The target is a YlbF family regulator from Eubacteriales: MRKMDKIRQCTENLKRAVQECEAYKGFQKARKELEAYPELREKVMAFRKRNYEIQNLKEEADVYAEMARLEEEYHEIRKNQIISDYLQNELALCCIMQRINLSLVEILDLDIGDFQDIIKW

The starting binder is a nanobody, numbered sequentially along its chain: EVQLVESGGGLVQPGRSLTLSCAASGFTARMFIYGWYRQAPGKQRELVAAILGDVTYYADSVKGRFTISRDNAKNSIYLQMNSLRPEDTALYYCARQLPGLNPLRRAVWGQGTQVTVSS

A model of the two together, with the target as the first chain:
Amino acid sequence: MRKMDKIRQCTENLKRAVQECEAYKGFQKARKELEAYPELREKVMAFRKRNYEIQNLKEEADVYAEMARLEEEYHEIRKNQIISDYLQNELALCCIMQRINLSLVEILDLDIGDFQDIIKW
Amino acid sequence: EVQLVESGGGLVQPGRSLTLSCAASGFTARMFIYGWYRQAPGKQRELVAAILGDVTYYADSVKGRFTISRDNAKNSIYLQMNSLRPEDTALYYCARQLPGLNPLRRAVWGQGTQVTVSS
């Protein structure tokens, strides 16, 4: 098997493994249920939009005030069980994806530490 | 600018408890995912627990024994580890990441605190 064919095969195997894990299955089920309720879906999308907008704020005082409102909004919307299930499964899937990313970056042996203070988090 | 400092590790006997702490510099008002990961010798780093706001996630191997929590006033994240087992022996890392499935956004990692469970 040529090297490019092996990478492609392993990539497909990784995709299948992620799709078979409980976090992925739970996320897809929760997403499908959320899609059946447009009002709930709209609340989640509004929360995501606000979270994204806060990430681009430059002044620390502005970030502090907006994050307090975002945390309160998050608490209120998650009282709904359909939204809560969606957010919990998304959290799990986010963490799994971050671990995969860490593993891939490590094989490149890059000194990314020198650039961490340049990258906004 | 952003730093995570873990503490609370140590040598303990099986069945005992430890509390790990992660002090986060910078601002905790942003909605970040905080996670505890662990790495045993010769193994890859694995997720132990994560928290976003008051939503939590636990690896199956620690459910019912470990609890993650957040204290916004102290800018700290905790991992309460009960009923410790030898297989929990690892270097434990705190991590902070933005919510969402964007793989280009890297987590910020601490340097780790050693937990050794041995008789």

Every structure and every effect on binding described here is a computational prediction rather than a measurement.

The first step makes three changes to the binder: I to N at position 33, L to I at 98 and R to I at 106. In CDR1, I33 rests against the target's L91 and C94. In CDR3, L98 grazes target Q55 and R106 leans on target I112. Under these changes, predicted affinity moves downward, so the starting design remains the parent, the best version so far. The variant has no reliable pose, though a polar asparagine may be a poor partner for a nonpolar patch.

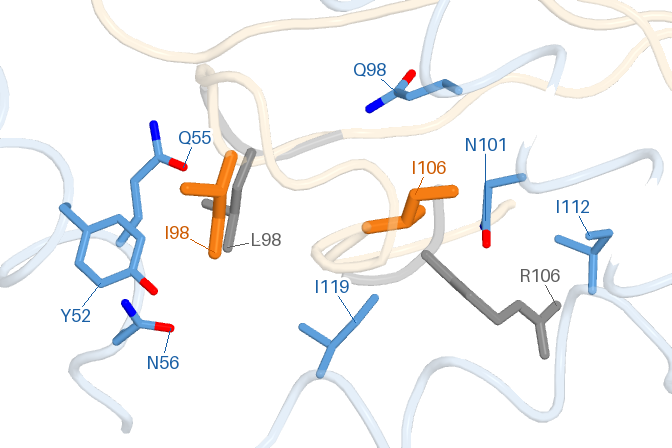
R to I at 106 and L to I at 98 near target Q55 and I112, with old side chains gray, new ones orange and target residues blue. In every panel, a dashed line is a polar contact in that particular model; the text counts only contacts that most of the models share.

Next comes V to D at position 55 in CDR2, where the valine touches target Y74, R78, L87 and Q88. Evaluated for its effect on binding, the change gets a neutral prediction and is not kept. The aspartate forms a salt bridge with R78, hydrogen-bonds to Y74 and still touches Q88. Its polar contacts may only repay the lost packing, which includes that of binder A50 and L52.

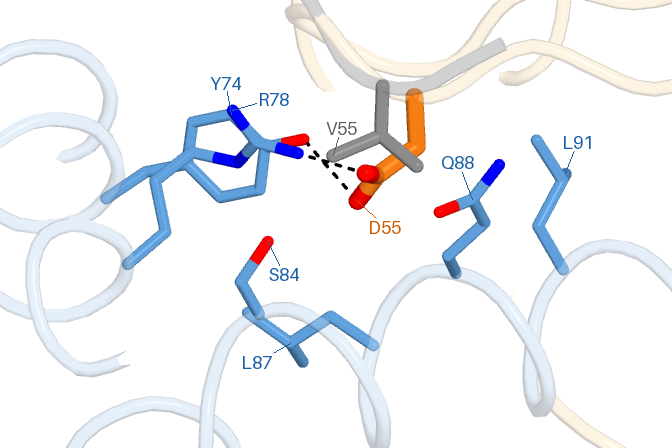
V to D at 55, with target Y74, R78, L87 and Q88.

Step three combines A to Y at position 50, I to L at 51 and R to S at 106. In CDR2, A50 sits against target L91 and I51 just brushes it, while R106 meets target I112. The calculations indicate that this set strongly disfavors complex formation, and the parent stays. Tyrosine might be too large for the alanine's space, but there is no trustworthy pose to check.

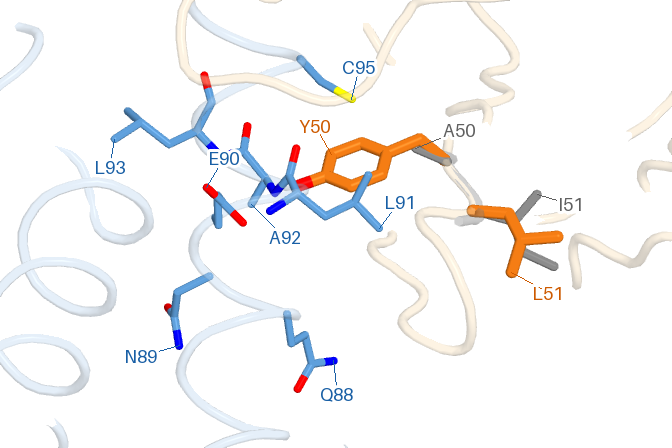
A to Y at 50 and I to L at 51, laid onto the parent's pose near target Q88, L91 and C95.

Step four tries M to L at position 31 in CDR1, with L to A at 52 and Y to F at 57 in CDR2. M31 lies among target M67, L70, E71 and Y74. Binder L52 also touches that tyrosine, and Y57 covers target L91 and A92. Modelled affinity falls, and the set is dropped. The new contacts are uncertain, although each change trims or shortens a side chain, which could loosen the fit.

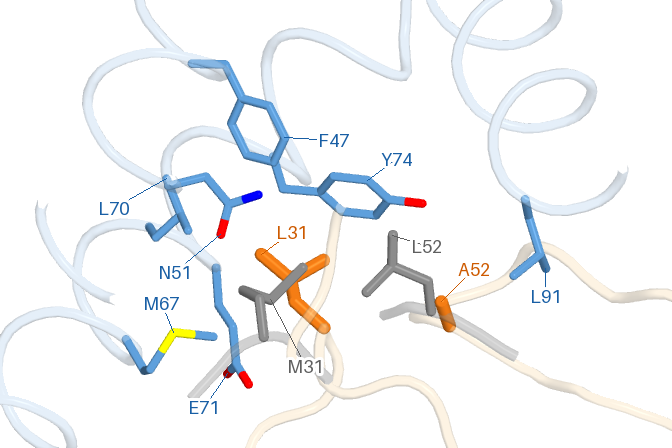
M to L at 31 and L to A at 52, with target M67, L70, Y74 and L91.

Step five changes R to H at position 30, F to P at 32 and A to D at 50. In CDR1, R30 skims target M67 and F32 has no lasting contact, while A50 is the alanine against target L91. The computed verdict on binding is strongly unfavorable, so the parent is unchanged. No dependable pose emerges. Proline may distort the loop, or aspartate may put a charge against a greasy surface.

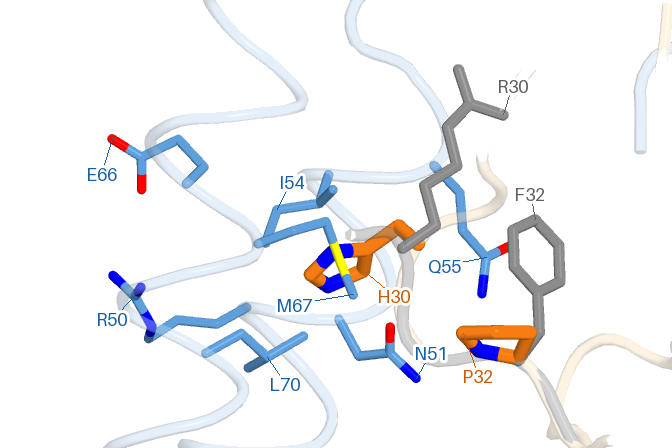
R to H at 30 and F to P at 32, laid onto the parent's pose near target N51, Q55 and M67.

Step six takes A to S at position 29, M to R at 31 and L to I at 52. A29, in CDR1, touches target Y64 and M67, beside the stretch from M67 to Y74 that binder M31 covers, and L52 meets target Y74. By calculation, complex formation is heavily disfavored, and none of the three is kept. The variant cannot be placed with confidence, but a charged arginine in the methionine's largely nonpolar site is a plausible culprit.

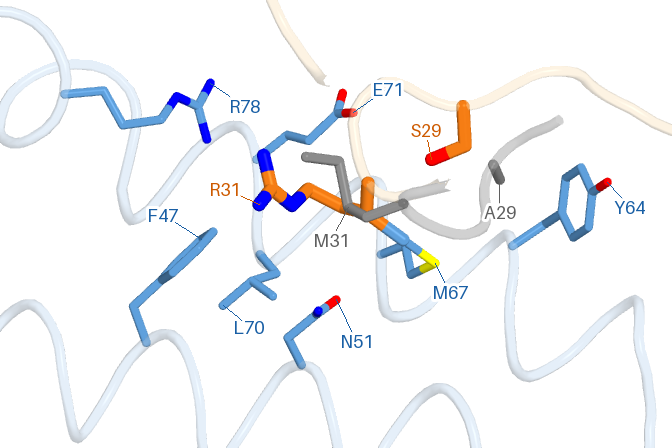
M to R at 31 and A to S at 29, with target Y64, M67, L70 and E71.

Step seven is a single change, M to F at position 31, again at the site lined by target M67, L70, E71 and Y74. Predicted affinity moves upward, and this variant becomes the parent. The binder shifts: the ring keeps L70, E71 and Y74 and trades M67 for target F47, while its backbone hydrogen-bonds to target N51 and Q55. Binder F32 now reaches Q55 too, and framework Y37 meets target L102. A broad, rigid ring probably fills this space between helices better than methionine does.

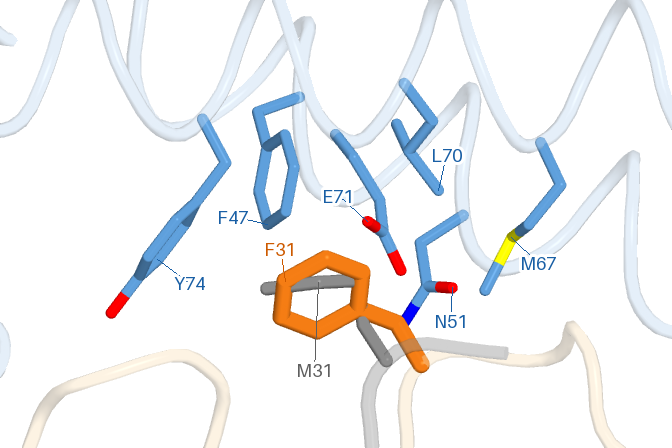
M to F at 31, with target F47, N51, L70, E71 and Y74.

Step eight is D to Y at position 54 in CDR2. The aspartate hydrogen-bonds to target Y74 and forms a salt bridge with target R78. The predicted effect on binding is sharply unfavorable, so D54 stays. Tyrosine lies against both residues and even hydrogen-bonds to R78, but it has no charge. That suggests the arginine wants an acidic partner, for which a neutral hydrogen bond is a poor substitute.

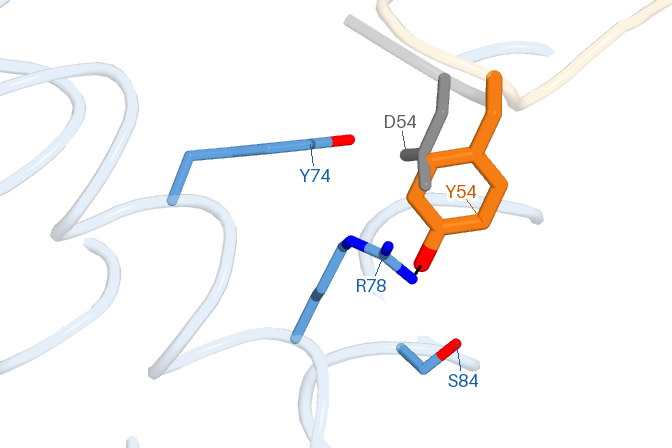
D to Y at 54, with target Y74, R78 and S84.

Step nine brings R to D at position 30, F to I at 31 and P to G at 103. R30 now touches target Q55, F31 occupies its site by target F47, and P103 in CDR3 rests on target M97 with a backbone hydrogen bond to N101. The calculations count this set against complex formation, and it is discarded. In a shifted pose, D30 hydrogen-bonds to target E71 and H75. However, I31 lacks the ring's contact with target Y74 and the backbone hydrogen bonds, and G103 holds nothing steadily. Either loss could outweigh what D30 adds.

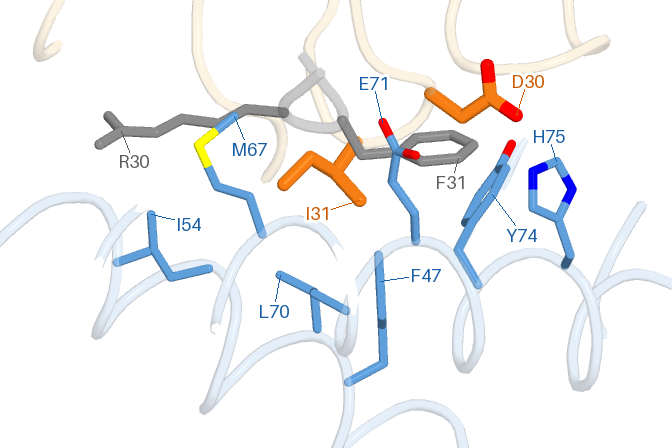
F to I at 31 and R to D at 30, with the parent laid onto the new pose near target F47, E71, Y74 and H75.

Step ten changes L to T at position 101, a CDR3 leucine nestled among target F27, E90, L93 and C94. Computed affinity drops, and the leucine is retained. Threonine leaves that patch and touches target Y52 instead. It is probably too short and too polar to do the leucine's job.

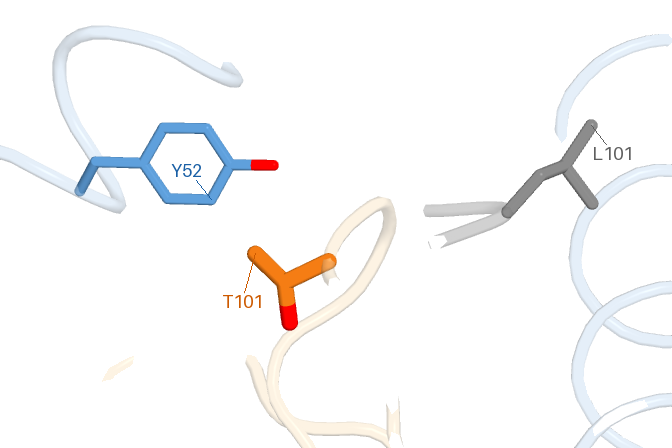
L to T at 101, with the parent laid onto the new pose beside target Y52.

Step eleven is F to Q at position 31, replacing the ring that contacts target F47, L70, E71 and Y74. The binding prediction is strongly unfavorable, so F31 remains. The pose moves, and glutamine touches target F47, M67 and L70 but loses E71, Y74 and the backbone hydrogen bonds. A polar amide seems ill suited to these nonpolar neighbors.

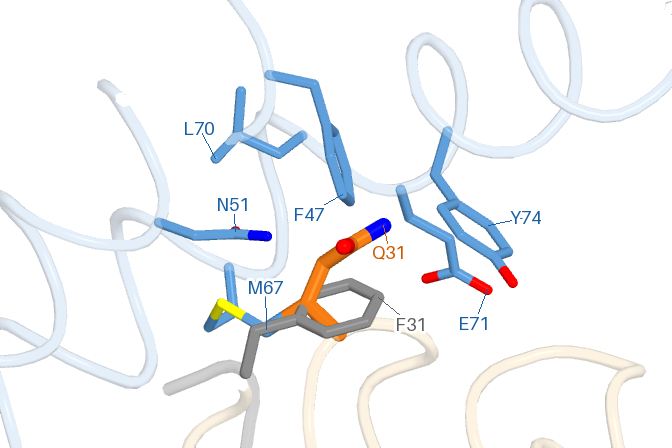
F to Q at 31, with target F47, M67, L70 and Y74.

Step twelve joins A to S at position 29, F to L at 31 and R to K at 106. In this parent, A29 touches target M67, F31 sits in its usual site and R106 meets target Q116. The model indicates that the trio disfavors the complex, and the parent stands. S29 hydrogen-bonds to target E71, K106 finds target W121, and L31 keeps most of the ring's contacts. Leucine may fill the space less fully, but binder D54 also loses its salt bridge to target R78, so the blame cannot be assigned.

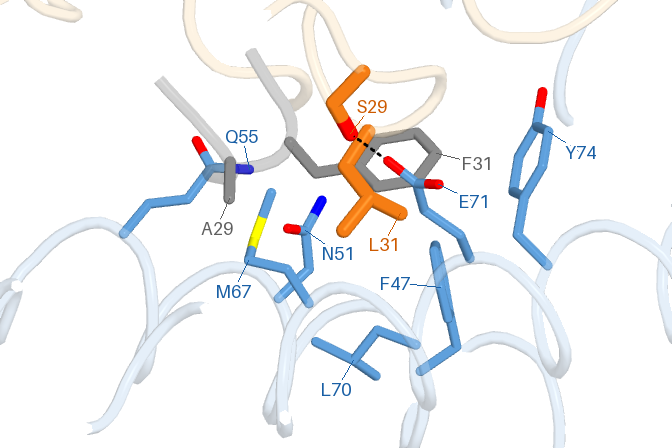
F to L at 31 and A to S at 29, with target F47, M67, E71 and Y74.

Step thirteen repeats V to D at position 55, now with F31 in place. Here the valine touches target R78, L87, Q88 and L91. Predicted affinity rises, and the change is carried forward. D55 forms a salt bridge with R78 and stays against Q88, while binder D54 gives up its own bridge and settles against target Y74. The same change was neutral earlier, so its value seems to depend on the pose that comes with F31.

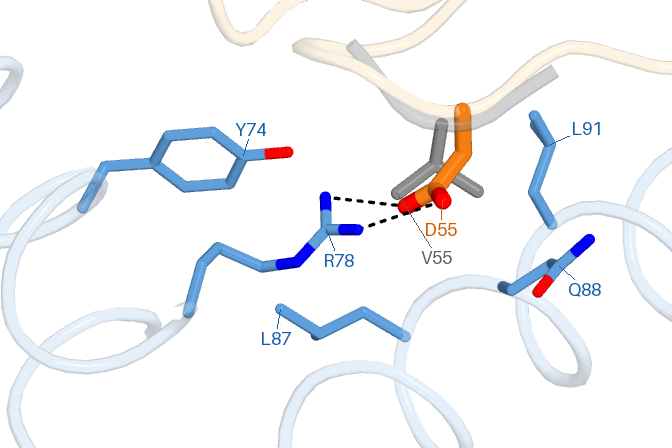
V to D at 55, with target Y74, R78, Q88 and L91.

Step fourteen makes F to M at position 27, R to D at 30 and L to N at 104. In CDR1, binder F27 touches target E60 and V63, and R30 lies against target E71. In CDR3, L104 rests on target W121. The computed call on binding is favorable, and all three enter the parent. The binder shifts, bringing M27 onto target Y64 and M67, while N104 makes only glancing contact. D30 lies along target E71, Y74 and H75, hydrogen-bonding to H75 and, through its backbone, to E71. These contacts may outweigh the repulsion between the neighboring acids, but no change is isolated here, and D30 also appeared in the unsuccessful step nine.

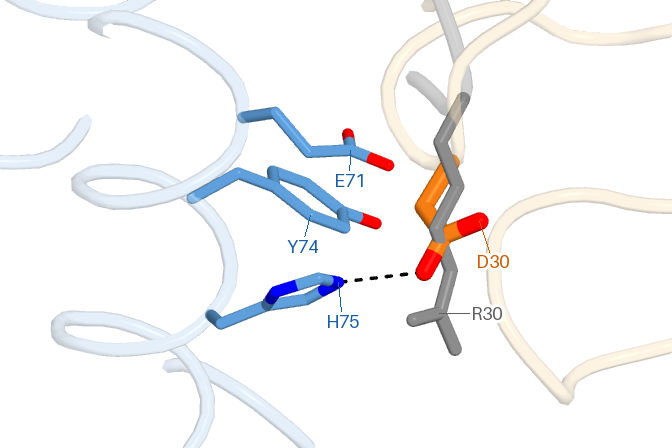
R to D at 30, with the parent laid onto the new pose near target E71, Y74 and H75.

Step fifteen tries D to S at position 30, F to Y at 32 and L to I at 52. D30 holds the contacts just described, F32 touches target Q55 and M67, and L52 now sits on target L91. The calculations find the set neutral toward complex formation, and it is not adopted. S30 replaces the repulsion with a hydrogen bond to target E71 but loses H75. Y32 hydrogen-bonds to target Q55, and I52 keeps L91. Gains and losses plausibly cancel.

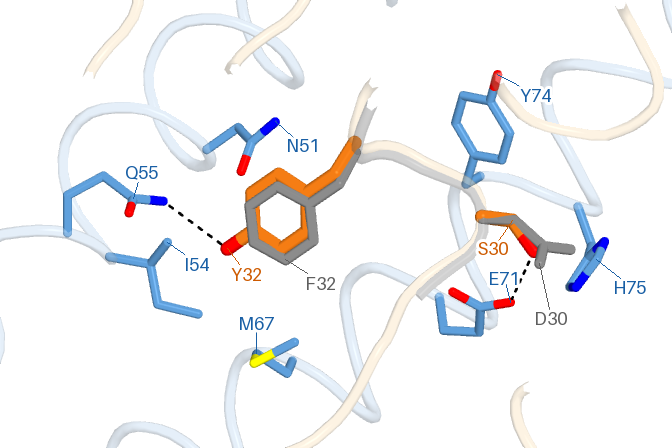
D to S at 30 and F to Y at 32, with target Q55, M67, E71 and H75.

Step sixteen changes I to W at position 33, P to H at 99 and G to E at 100. I33 contacts target L91, while the two CDR3 residues only brush the target, including R48 and E90. Expected affinity falls steeply, and the set is rejected. In a shifted pose, W33 touches target L91 and C95, H99 meets target Y52 and E100 meets target C94. Meanwhile, binder Y37, Q97 and L98 lose contacts. The bulkier side chains may push the binder out of place, or CDR3 may need proline and glycine for its shape.

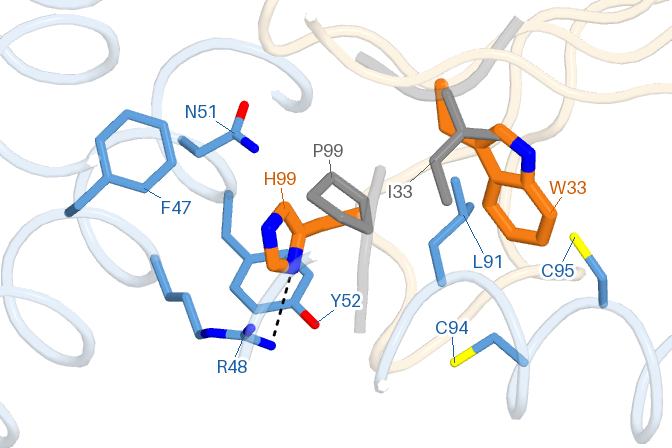
P to H at 99 and I to W at 33, with target Y52, L91, C94 and C95.

Step seventeen combines D to R at position 30, F to N at 32 and Y to L at 57. D30 lies along target E71, Y74 and H75, F32 touches target Q55 and M67, and Y57 rests on target C95 while hydrogen-bonding to R99. The predicted effect on binding is strongly unfavorable, and the parent holds. As the pose moves, R30 gains a salt bridge to E71 but loses Y74 and H75. N32 hydrogen-bonds to Q55 without reaching M67, and L57 keeps only C95. The new bridge apparently cannot repay these combined losses.

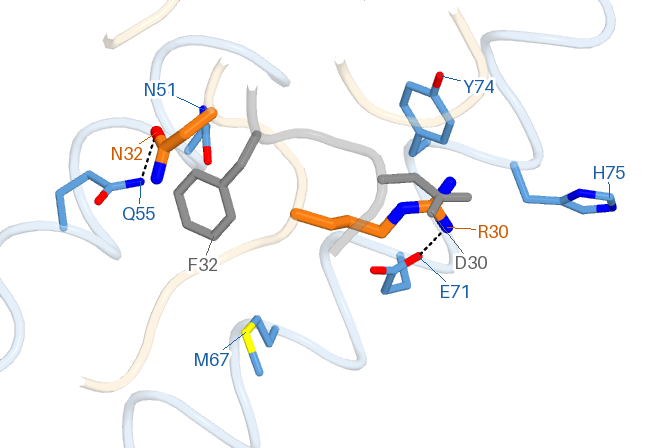
D to R at 30 and F to N at 32, with target Q55, M67, E71 and H75.

The best design is the one from step fourteen, carrying M27, D30, F31, D55 and N104. It is predicted to bind far better than the start, with a confidently modelled interface: EVQLVESGGGLVQPGRSLTLSCAASGMTADFFIYGWYRQAPGKQRELVAAILGDDTYYADSVKGRFTISRDNAKNSIYLQMNSLRPEDTALYYCARQLPGLNPNRRAVWGQGTQVTVSS

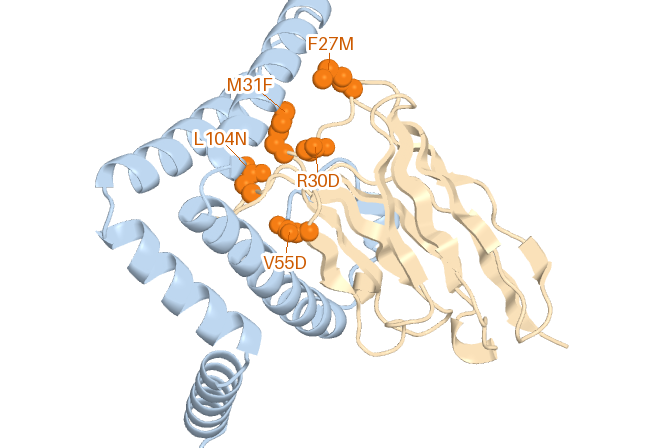
The whole final complex, with the target pale blue, the binder pale orange and the side chains that differ from the start as orange spheres.

So what does this target want? The predictions most clearly favor phenylalanine at binder position 31, set among target F47, M67, L70 and Y74. They also favor an acid in CDR2 paired with target R78, supplied by D55 in the best design, and a nonpolar side chain such as leucine at 101 against target F27, L93 and C94. With less certainty, since these changes came in groups, they favor methionine at 27, aspartate or serine at 30 and aromatic rings at 32 and 57. Framework Y37 and CDR3 residues 105 to 107 extend the modelled interface to target Q98, K120 and W121.

The predictions argue against a polar side chain at 31 or 101, and against leaving target R78 without an acidic partner. More tentatively, they discourage adding bulk or polarity at binder positions 33 and 50, near target L91.